# A nanobody against a calcineurin-like phosphoesterase domain

The target was a calcineurin-like phosphoesterase domain-containing protein from a Chloroflexota bacterium, and the binder was a 118-residue nanobody. All structures and outcomes were computed by structure prediction, and none was measured.

Target sequence: MADDLHLVDYGLFGVGALRFARDRPNTEVLLGNHEVAMLWALRDQTRIGWWISIGGQRHDLDELRKDEPLQQWVRERPALVKLSDGTLVQHCGNDAYLRIGSAVDSINQGVKELLQSGDEPLLWDLLSSANIFETQPARLDRYLELMQGRRVVFGHKPHGGSKAMRYHGGKAINFDGGLSTSHRLYRRGAPPAASVGPLDP

Starting design: EVQLVESGGGLVQAGGSLRLSCAASGSNIIALLERWYRQAPGKQRELVASISMLGGTDYVDSVKGRFTISRDNAENTLYLQMNSLKPEDTAVYYCWDIDYDNLDVDYWGQGTQVTVSS

A model of the two together, with the target as the first chain:
Amino acid sequence: MADDLHLVDYGLFGVGALRFARDRPNTEVLLGNHEVAMLWALRDQTRIGWWISIGGQRHDLDELRKDEPLQQWVRERPALVKLSDGTLVQHCGNDAYLRIGSAVDSINQGVKELLQSGDEPLLWDLLSSANIFETQPARLDRYLELMQGRRVVFGHKPHGGSKAMRYHGGKAINFDGGLSTSHRLYRRGAPPAASVGPLDP
Amino acid sequence: EVQLVESGGGLVQAGGSLRLSCAASGSNIIALLERWYRQAPGKQRELVASISMLGGTDYVDSVKGRFTISRDNAENTLYLQMNSLKPEDTAVYYCWDIDYDNLDVDYWGQGTQVTVSS
């Protein structure tokens, strides 16, 4: 597994950023709550008002509606990945995924099934729940043990700085710098995205 | 107060099948995660299979396609169906769970011996 994998969380950049990330080599885009909301608003026009209220742009829905390959690609994004060094990368910094699985493959399959079935309350909860790993090291330690992971990298909620924030000796790392977009940790030149790679000791 | 009791182990020839059961005594625990582990003589205990509260399953590669973890909510019993058994599956098998509300406390069964002869 490449240590220079880019991770992209949806933000204010919309469909253009998704296309850029899709076409970029060594780049993995995670499914986040905004991607799910966008897909729901495409499917159900009564959701467009809600999509806008959470920061979505009508323009992005119009563009995505015309691009079925991109829609399908978004539906196929993993909810989390595990790097070769045991780093888990996920959207929210919590242990909610344990309700649907205890390994990357089972969790990603469960999320994909929830997305297809339209079980919106559970899926939304999994992808929009509060970060807890910054302040609850016992739950972090237990999560890492059960997932057989070395550390967890996440975003979703700002930490107020422009750099990744490390917690509990680097076992939890928040990449979201308070701009509703991920920032690069490892690579340059990409749109707002978290880059995941080996962390300096 | 919570007790897990395994049963269904025994001696079986290679290629055979066994079904292990793990009954939880009297508790209203909502298990977040339930697992089977096994330990061969002189080896470390290893994960075999997991099932989550909402039904997602995971397996170690060496048993995929041969073993199936399942749960009967009405009987509050965890199962491991073991097919196409091999001598290397010989071990003491343990069930394990973790409470939804208290992740610091896990429970272990006493184990049941599975012996697969060639």
């Amino acid at each position: 597994m490449a240590d220079d994998l880019h991770l992209v969380d949806y933000g204010l950049f919309g469909v253009g950023a998704l296309r850029f990330a899709r076409d970029r080599p060594n780049t993995e885009v995670l499914l986040g709550n905004h991607e799910v909301a966008m897909l729901w608003a495409l499917r159900d026009q009564t959701r467009i008002g809600w999509w806008i209220s959470i920061g979505g742009q009508r323009h992005d829905l119009d563009e995505l509606r015309k691009d079925e390959p991109l829609q399908q690609w978004v539906r196929e994004r993993p909810a989390l990945v595990k790097l070769s060094d045991g780093t888990l990368v996920q959207h929210c910094g919590n242990d909610a995924y344990l309700r649907i699985g205890s390994a990357v493959d089972s969790i990603n399959q469960g999320v994909k099934e929830l997305l297809q079935s339209g079980d919106e309350p559970l899926l939304w909860d999994l992808l929009s729940s509060a970060n807890i790993f910054e302040t609850q090291p016992a739950r972090l330690d237990r999560y890492l043990e059960l997932m057989q992971g070395r550390r967890v990298v996440f975003g979703h909620k700002p930490h107020g700085g422009s750099k990744a924030m490390r917690y509990h000796g680097g076992k939890a790392i928040n990449f979201d710098g308070g701009l509703s977009t991920s920032h690069r940790l490892y690579r340059r030149g990409a749109p707002p995205a978290a880059s995941v790679g080996p962390l300096d000791p | 107060e919570v007790q897990l009791v395994e049963s269904g182990g025994g001696l079986v020839q290679a290629g055979g099948s066994l079904r292990l059961s793990c009954a939880a005594s009297g508790s209203n625990i909502i298990a977040l995660l339930e697992r089977w582990y096994r330990q061969a003589p002189g080896k470390q205990r290893e994960l075999v299979a997991s099932i989550s509260m909402l039904g997602g399953t995971d397996y170690v590669d060496s048993v995929k396609g041969r073993f199936t973890i399942s749960r009967d909510n009405a009987e509050n019993t965890l199962y491991l169906q073991m097919n196409s058994l091999k001598p290397e599956d010989t071990a003491v098998y343990y069930c394990w769970d973790i409470d939804y509300d208290n992740l610091d406390v896990d429970y272990w069964g006493q184990g049941t011996q599975v012996t697969v002869s060639s």

Numbering runs sequentially along each chain and follows no antibody scheme. The starting nanobody sat across the target's L98–I100 helical segment, the following G101–A103 loop, and helical residues R142 and L146. In CDR1, L32 lay against target L98 and R99, L33 touched target S102 and L146, and R35 hydrogen-bonded to S102 and the L146 backbone. In CDR2, S52 and L54 engaged the target backbone around R99, while D58 bonded to target S102 and S106. CDR3 covered target L146 with W96 and met target R142 through I98, L103 and D106.

Each mutant was compared with the baseline, the best design up to that point.

1. Introducing L33I and R35S brought a large decline in predicted binding, and no reliable complex emerged. Both CDR1 positions had bridged target S102 and L146. Serine is too short to reproduce arginine's reach, and isoleucine branches closer to the backbone than leucine, so either replacement could have loosened that bridge.

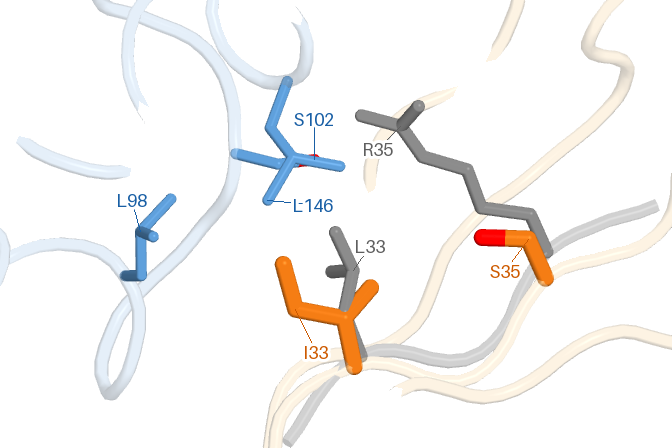
L33I and R35S near target L98, S102 and L146, with old side chains gray, new ones orange and target residues blue. Throughout, dashed lines are the polar contacts of just the one model drawn; the text counts only contacts that most of the models share.

2. Against the baseline, D101Y with D106R was predicted to make a better binder, and both were carried forward. Binder position 101 had no lasting target contact in either form. R106 gave up the aspartate's salt bridge to target R142 for one to target E145, although this put two positive charges close together. Elsewhere, binder S50 gained a hydrogen bond to target S102, while L103 came to rest on target R142 as I98 left it. The gain could not be assigned to either replacement alone.

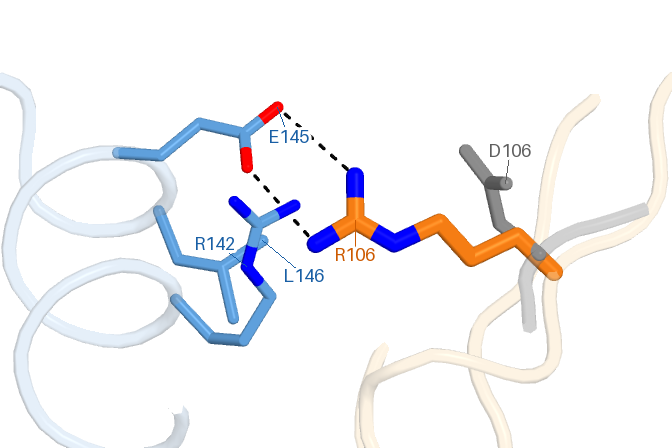
D106R beside target R142, E145 and L146.

3. Introduced together, R35Q, M53D and D58M gave a severely compromised predicted affinity, with no dependable placement on the target. Binder R35 and D58 had both hydrogen-bonded to target S102, and M53 had lain along target R99. Glutamine is shorter than arginine and methionine is a poor hydrogen-bond partner, so the polar hold on the loop probably suffered.

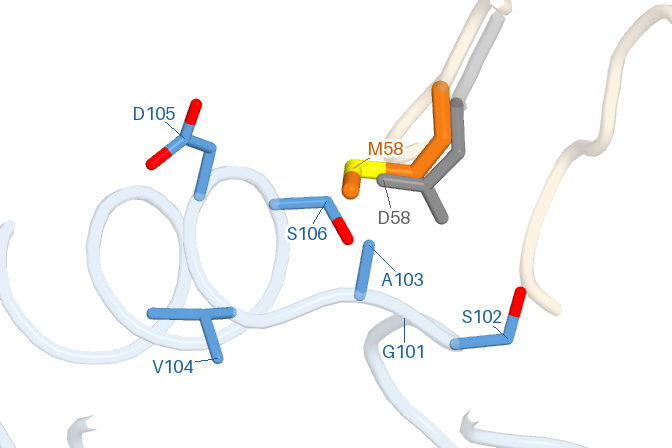
D58M by target G101–S106, with the mutant laid onto the earlier design's pose.

4. R35K, S52R and D58Y likely made the nanobody a far looser binder, and its position became uncertain. Binder S52 had nestled against the backbone of target R99 and I100, with D58 close to target S102 and A103. Arginine and tyrosine may have been too bulky there, while lysine offers fewer hydrogen-bond donors than the arginine it replaced.

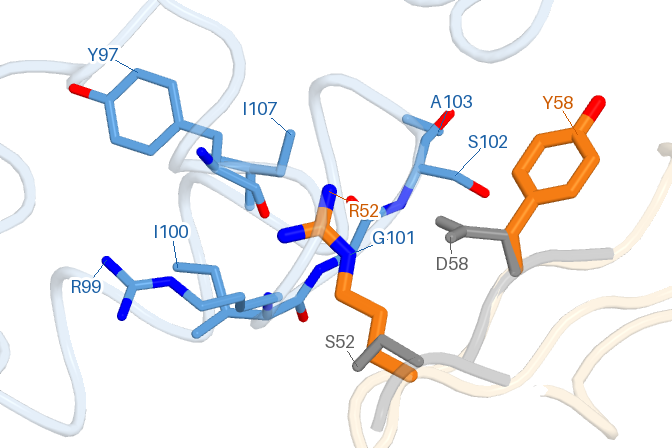
S52R and D58Y near target R99–A103, with the mutant laid onto the earlier design's pose.

5. The combination of D58H, W96L and R106Q greatly weakened the modelled interaction, leaving no trustworthy arrangement to inspect. It removed the binder's carboxylate at target S102 and S106, shrank the side chain covering target L146, and took away the charge paired with target E145. Any of these could have contributed.

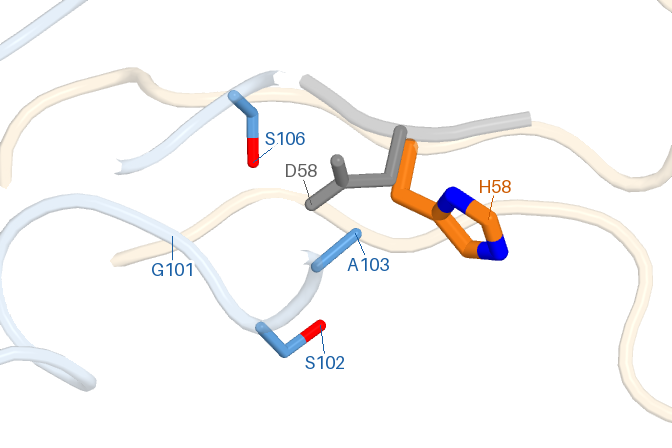
D58H beside target G101, S102, A103 and S106.

6. With S50D and D58F came a steep fall in predicted binding, and the model found no convincing fit. Both binder residues had hydrogen-bonded to target S102. Phenylalanine's ring cannot make such bonds, and a carboxylate at position 50 apparently could not stand in for the one removed from 58.

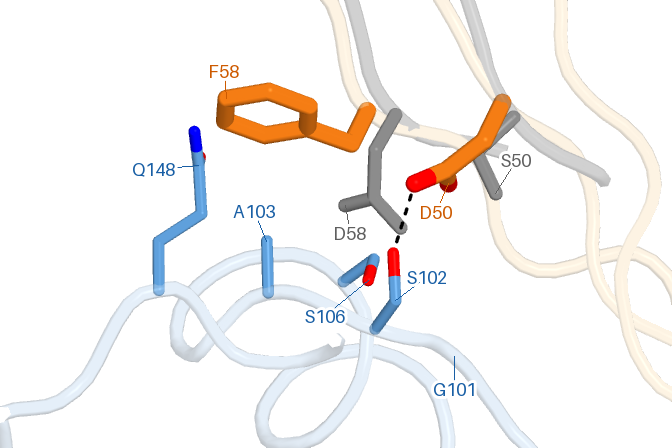
D58F and S50D near target S102, A103, S106 and Q148.

7. Set against the baseline, L32V with S52F was predicted to leave a much poorer binder, whose placement was unresolved. Valine may have fallen short of target L98 and R99, which the leucine had touched. Phenylalanine put a large ring where serine had approached the target backbone, suggesting crowding.

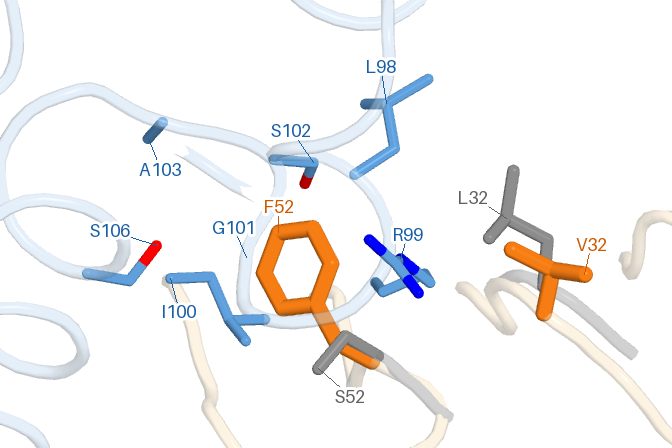
S52F and L32V near target L98–A103, with the mutant laid onto the earlier design's pose.

8. Placed in the binder, L33D and D58E sharply reduced the expected affinity and yielded no credible complex. L33D put a charge where leucine had met the nonpolar target L146. D58E kept its charge, but the extra methylene may have carried it past target S102 and S106. The two effects could not be separated.

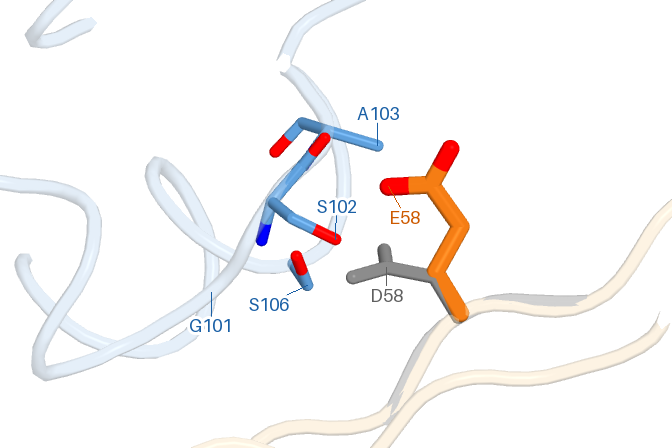
D58E by target G101, S102, A103 and S106, with the mutant laid onto the earlier design's pose.

9. L32I and Y100M probably made for a much looser binder, with no well-defined position on the target. In the baseline, binder L32 and Y100 both rested on target R99, and L32 also touched target L98. Both replacements were hydrophobic, so the result suggested that shape mattered here, whether leucine's branching or tyrosine's flat ring.

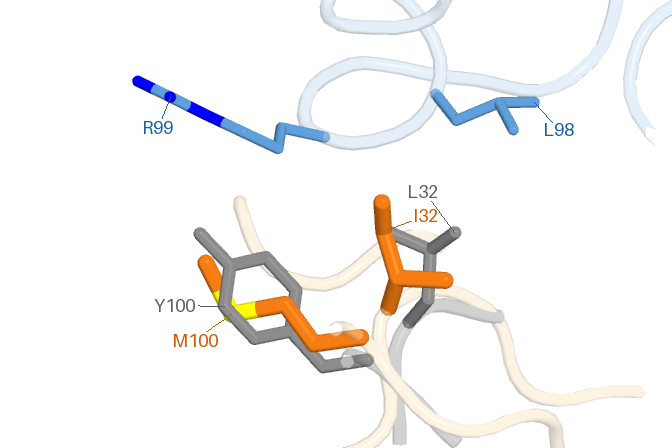
L32I and Y100M beside target L98 and R99.

10. The pair S52A and M53Y strengthened the predicted interaction and entered the baseline. Binder A52 lost serine's hydrogen bonds to the target backbone but sat against target I100 and G101. Y53 only grazed target R99, on which methionine had rested. The hydroxyl at 52 was thus dispensable in this setting, and small size seemed the more important property, though neither replacement was tried alone.

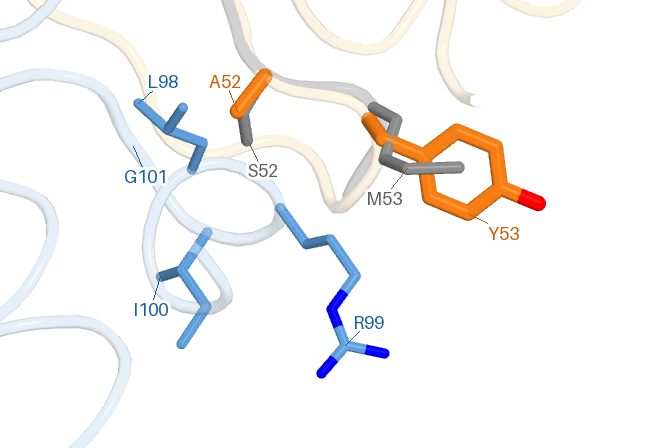
S52A and M53Y near target L98, R99, I100 and G101.

11. Introducing E34Q, T57I and R106D brought an improvement in predicted binding, and all were kept. Binder position 34 stayed without a stable contact, and 57 still just brushed target S106. Restoring binder D106 exchanged the bridge to target E145 for one to target R142, plausibly relieving repulsion between the arginines. Binder L103 gained contact with target D95, while D104 lost a bridge to target R142 and I98 left target L146. Since opposite replacements at 106 had each been part of a gain, their companions may have mattered as much.

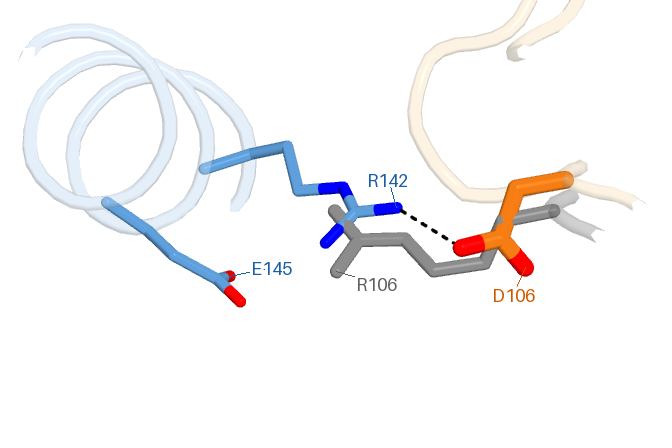
R106D beside target R142 and E145.

12. Relative to the baseline, R35S with S50R was predicted to give a poorer binder. S35 no longer reached target S102 or the L146 backbone, and binder A52 slipped off target G101. R50 preserved the hydrogen bond to target S102 but did not take over the link to L146, which may explain the decline.

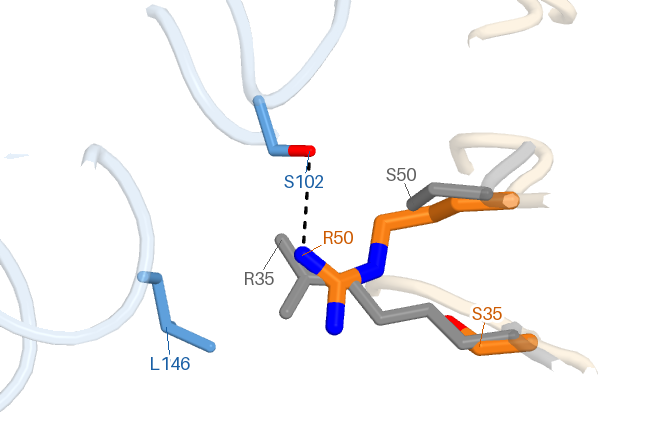
S50R and R35S beside target S102 and L146.

13. Once introduced, L32E and D58H left the computed affinity badly compromised. Binder E32 formed a salt bridge with target R99 in place of leucine's packing on L98 and R99. H58 still touched target A103 but lost the hydrogen bonds to target S102 and S106. The new ion pair, and added packing by binder Y53 and Y100, apparently did not make up for these losses.

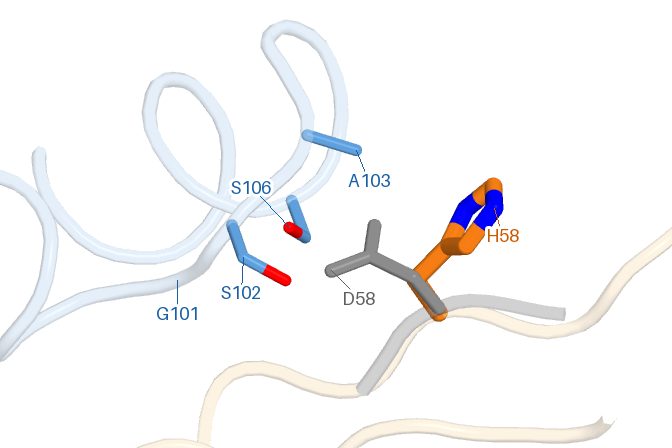
D58H next to target G101, S102, A103 and S106.

14. R35K, S50G and Y100L likely made the binder far looser than the baseline. K35 kept a hydrogen bond to target S102 but not to the L146 backbone, suggesting that positive charge alone could not do arginine's job. Binder G50 lost its bond to target S102, and L100 no longer rested on target R99.

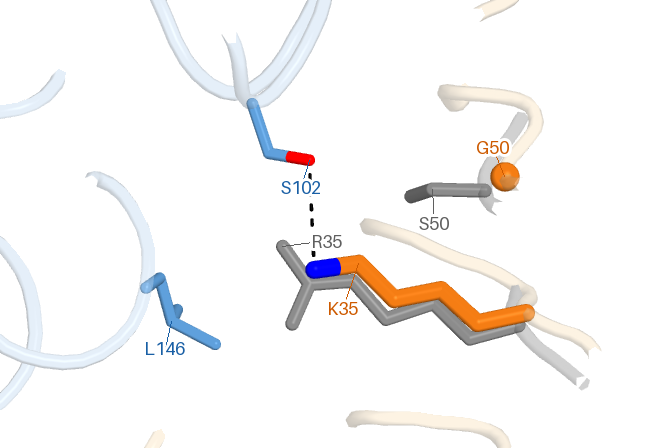
R35K and S50G near target S102 and L146.

15. Together, Y53M, I57T and Y100L weakened the predicted interaction. The first two restored starting residues. Binder M53 and L100 both lay against target R99, and T57 skimmed target S106 as isoleucine had. The contacts did not explain the decline, although an aromatic ring may suit the arginine better than leucine does.

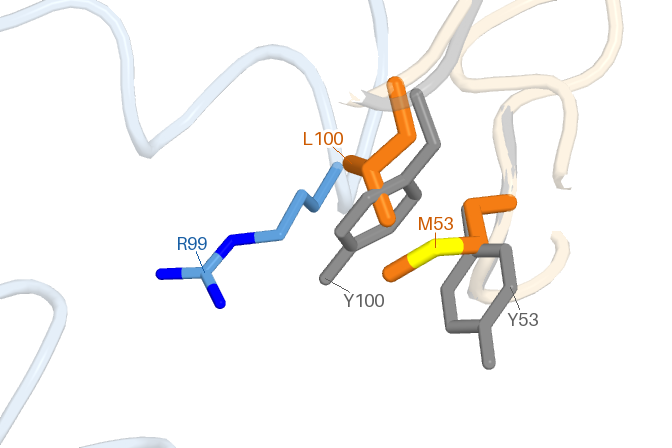
Y100L and Y53M beside target R99.

The best design was mutant 11. It differed from the start by E34Q, S52A, M53Y, T57I and D101Y, and was predicted to bind far better, with a confidently modelled interface.

Final design: EVQLVESGGGLVQAGGSLRLSCAASGSNIIALLQRWYRQAPGKQRELVASIAYLGGIDYVDSVKGRFTISRDNAENTLYLQMNSLKPEDTAVYYCWDIDYYNLDVDYWGQGTQVTVSS

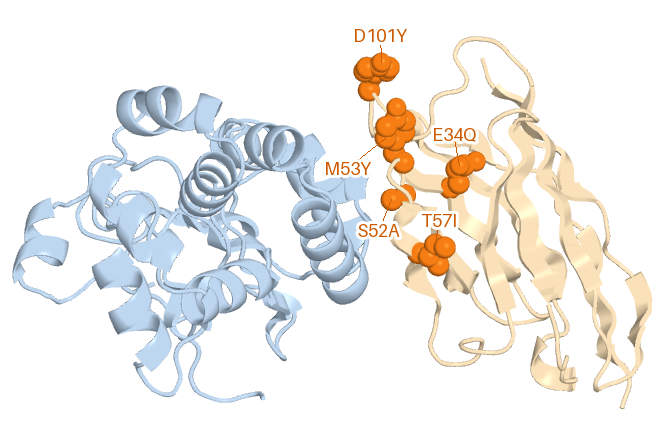
The final complex, with the target pale blue, the binder pale orange and side chains that differ from the start as orange spheres.

The predictions favored a polar grip on the target's S102 loop. Binder R35 linked S102 to the L146 backbone, S50 added a bond to S102, and D58 joined S102 and S106. Every mutant that replaced R35 or D58 fared worse, even with lysine or glutamate, though each carried other replacements too.

Around that grip, the models preferred closely fitted nonpolar side chains: binder L32 and Y100 at target R99, L33 and W96 at target L146, and a small residue at 52 against target I100 and G101. Binder L54 and G56 paired with the target backbone. At target R142, the best design used L103 and an acidic residue at 106, although that charge appeared negotiable. The predictions argued against bulk at binder positions 52 and 58, charge or altered branching at 32 and 33, and loss of the ring at 100.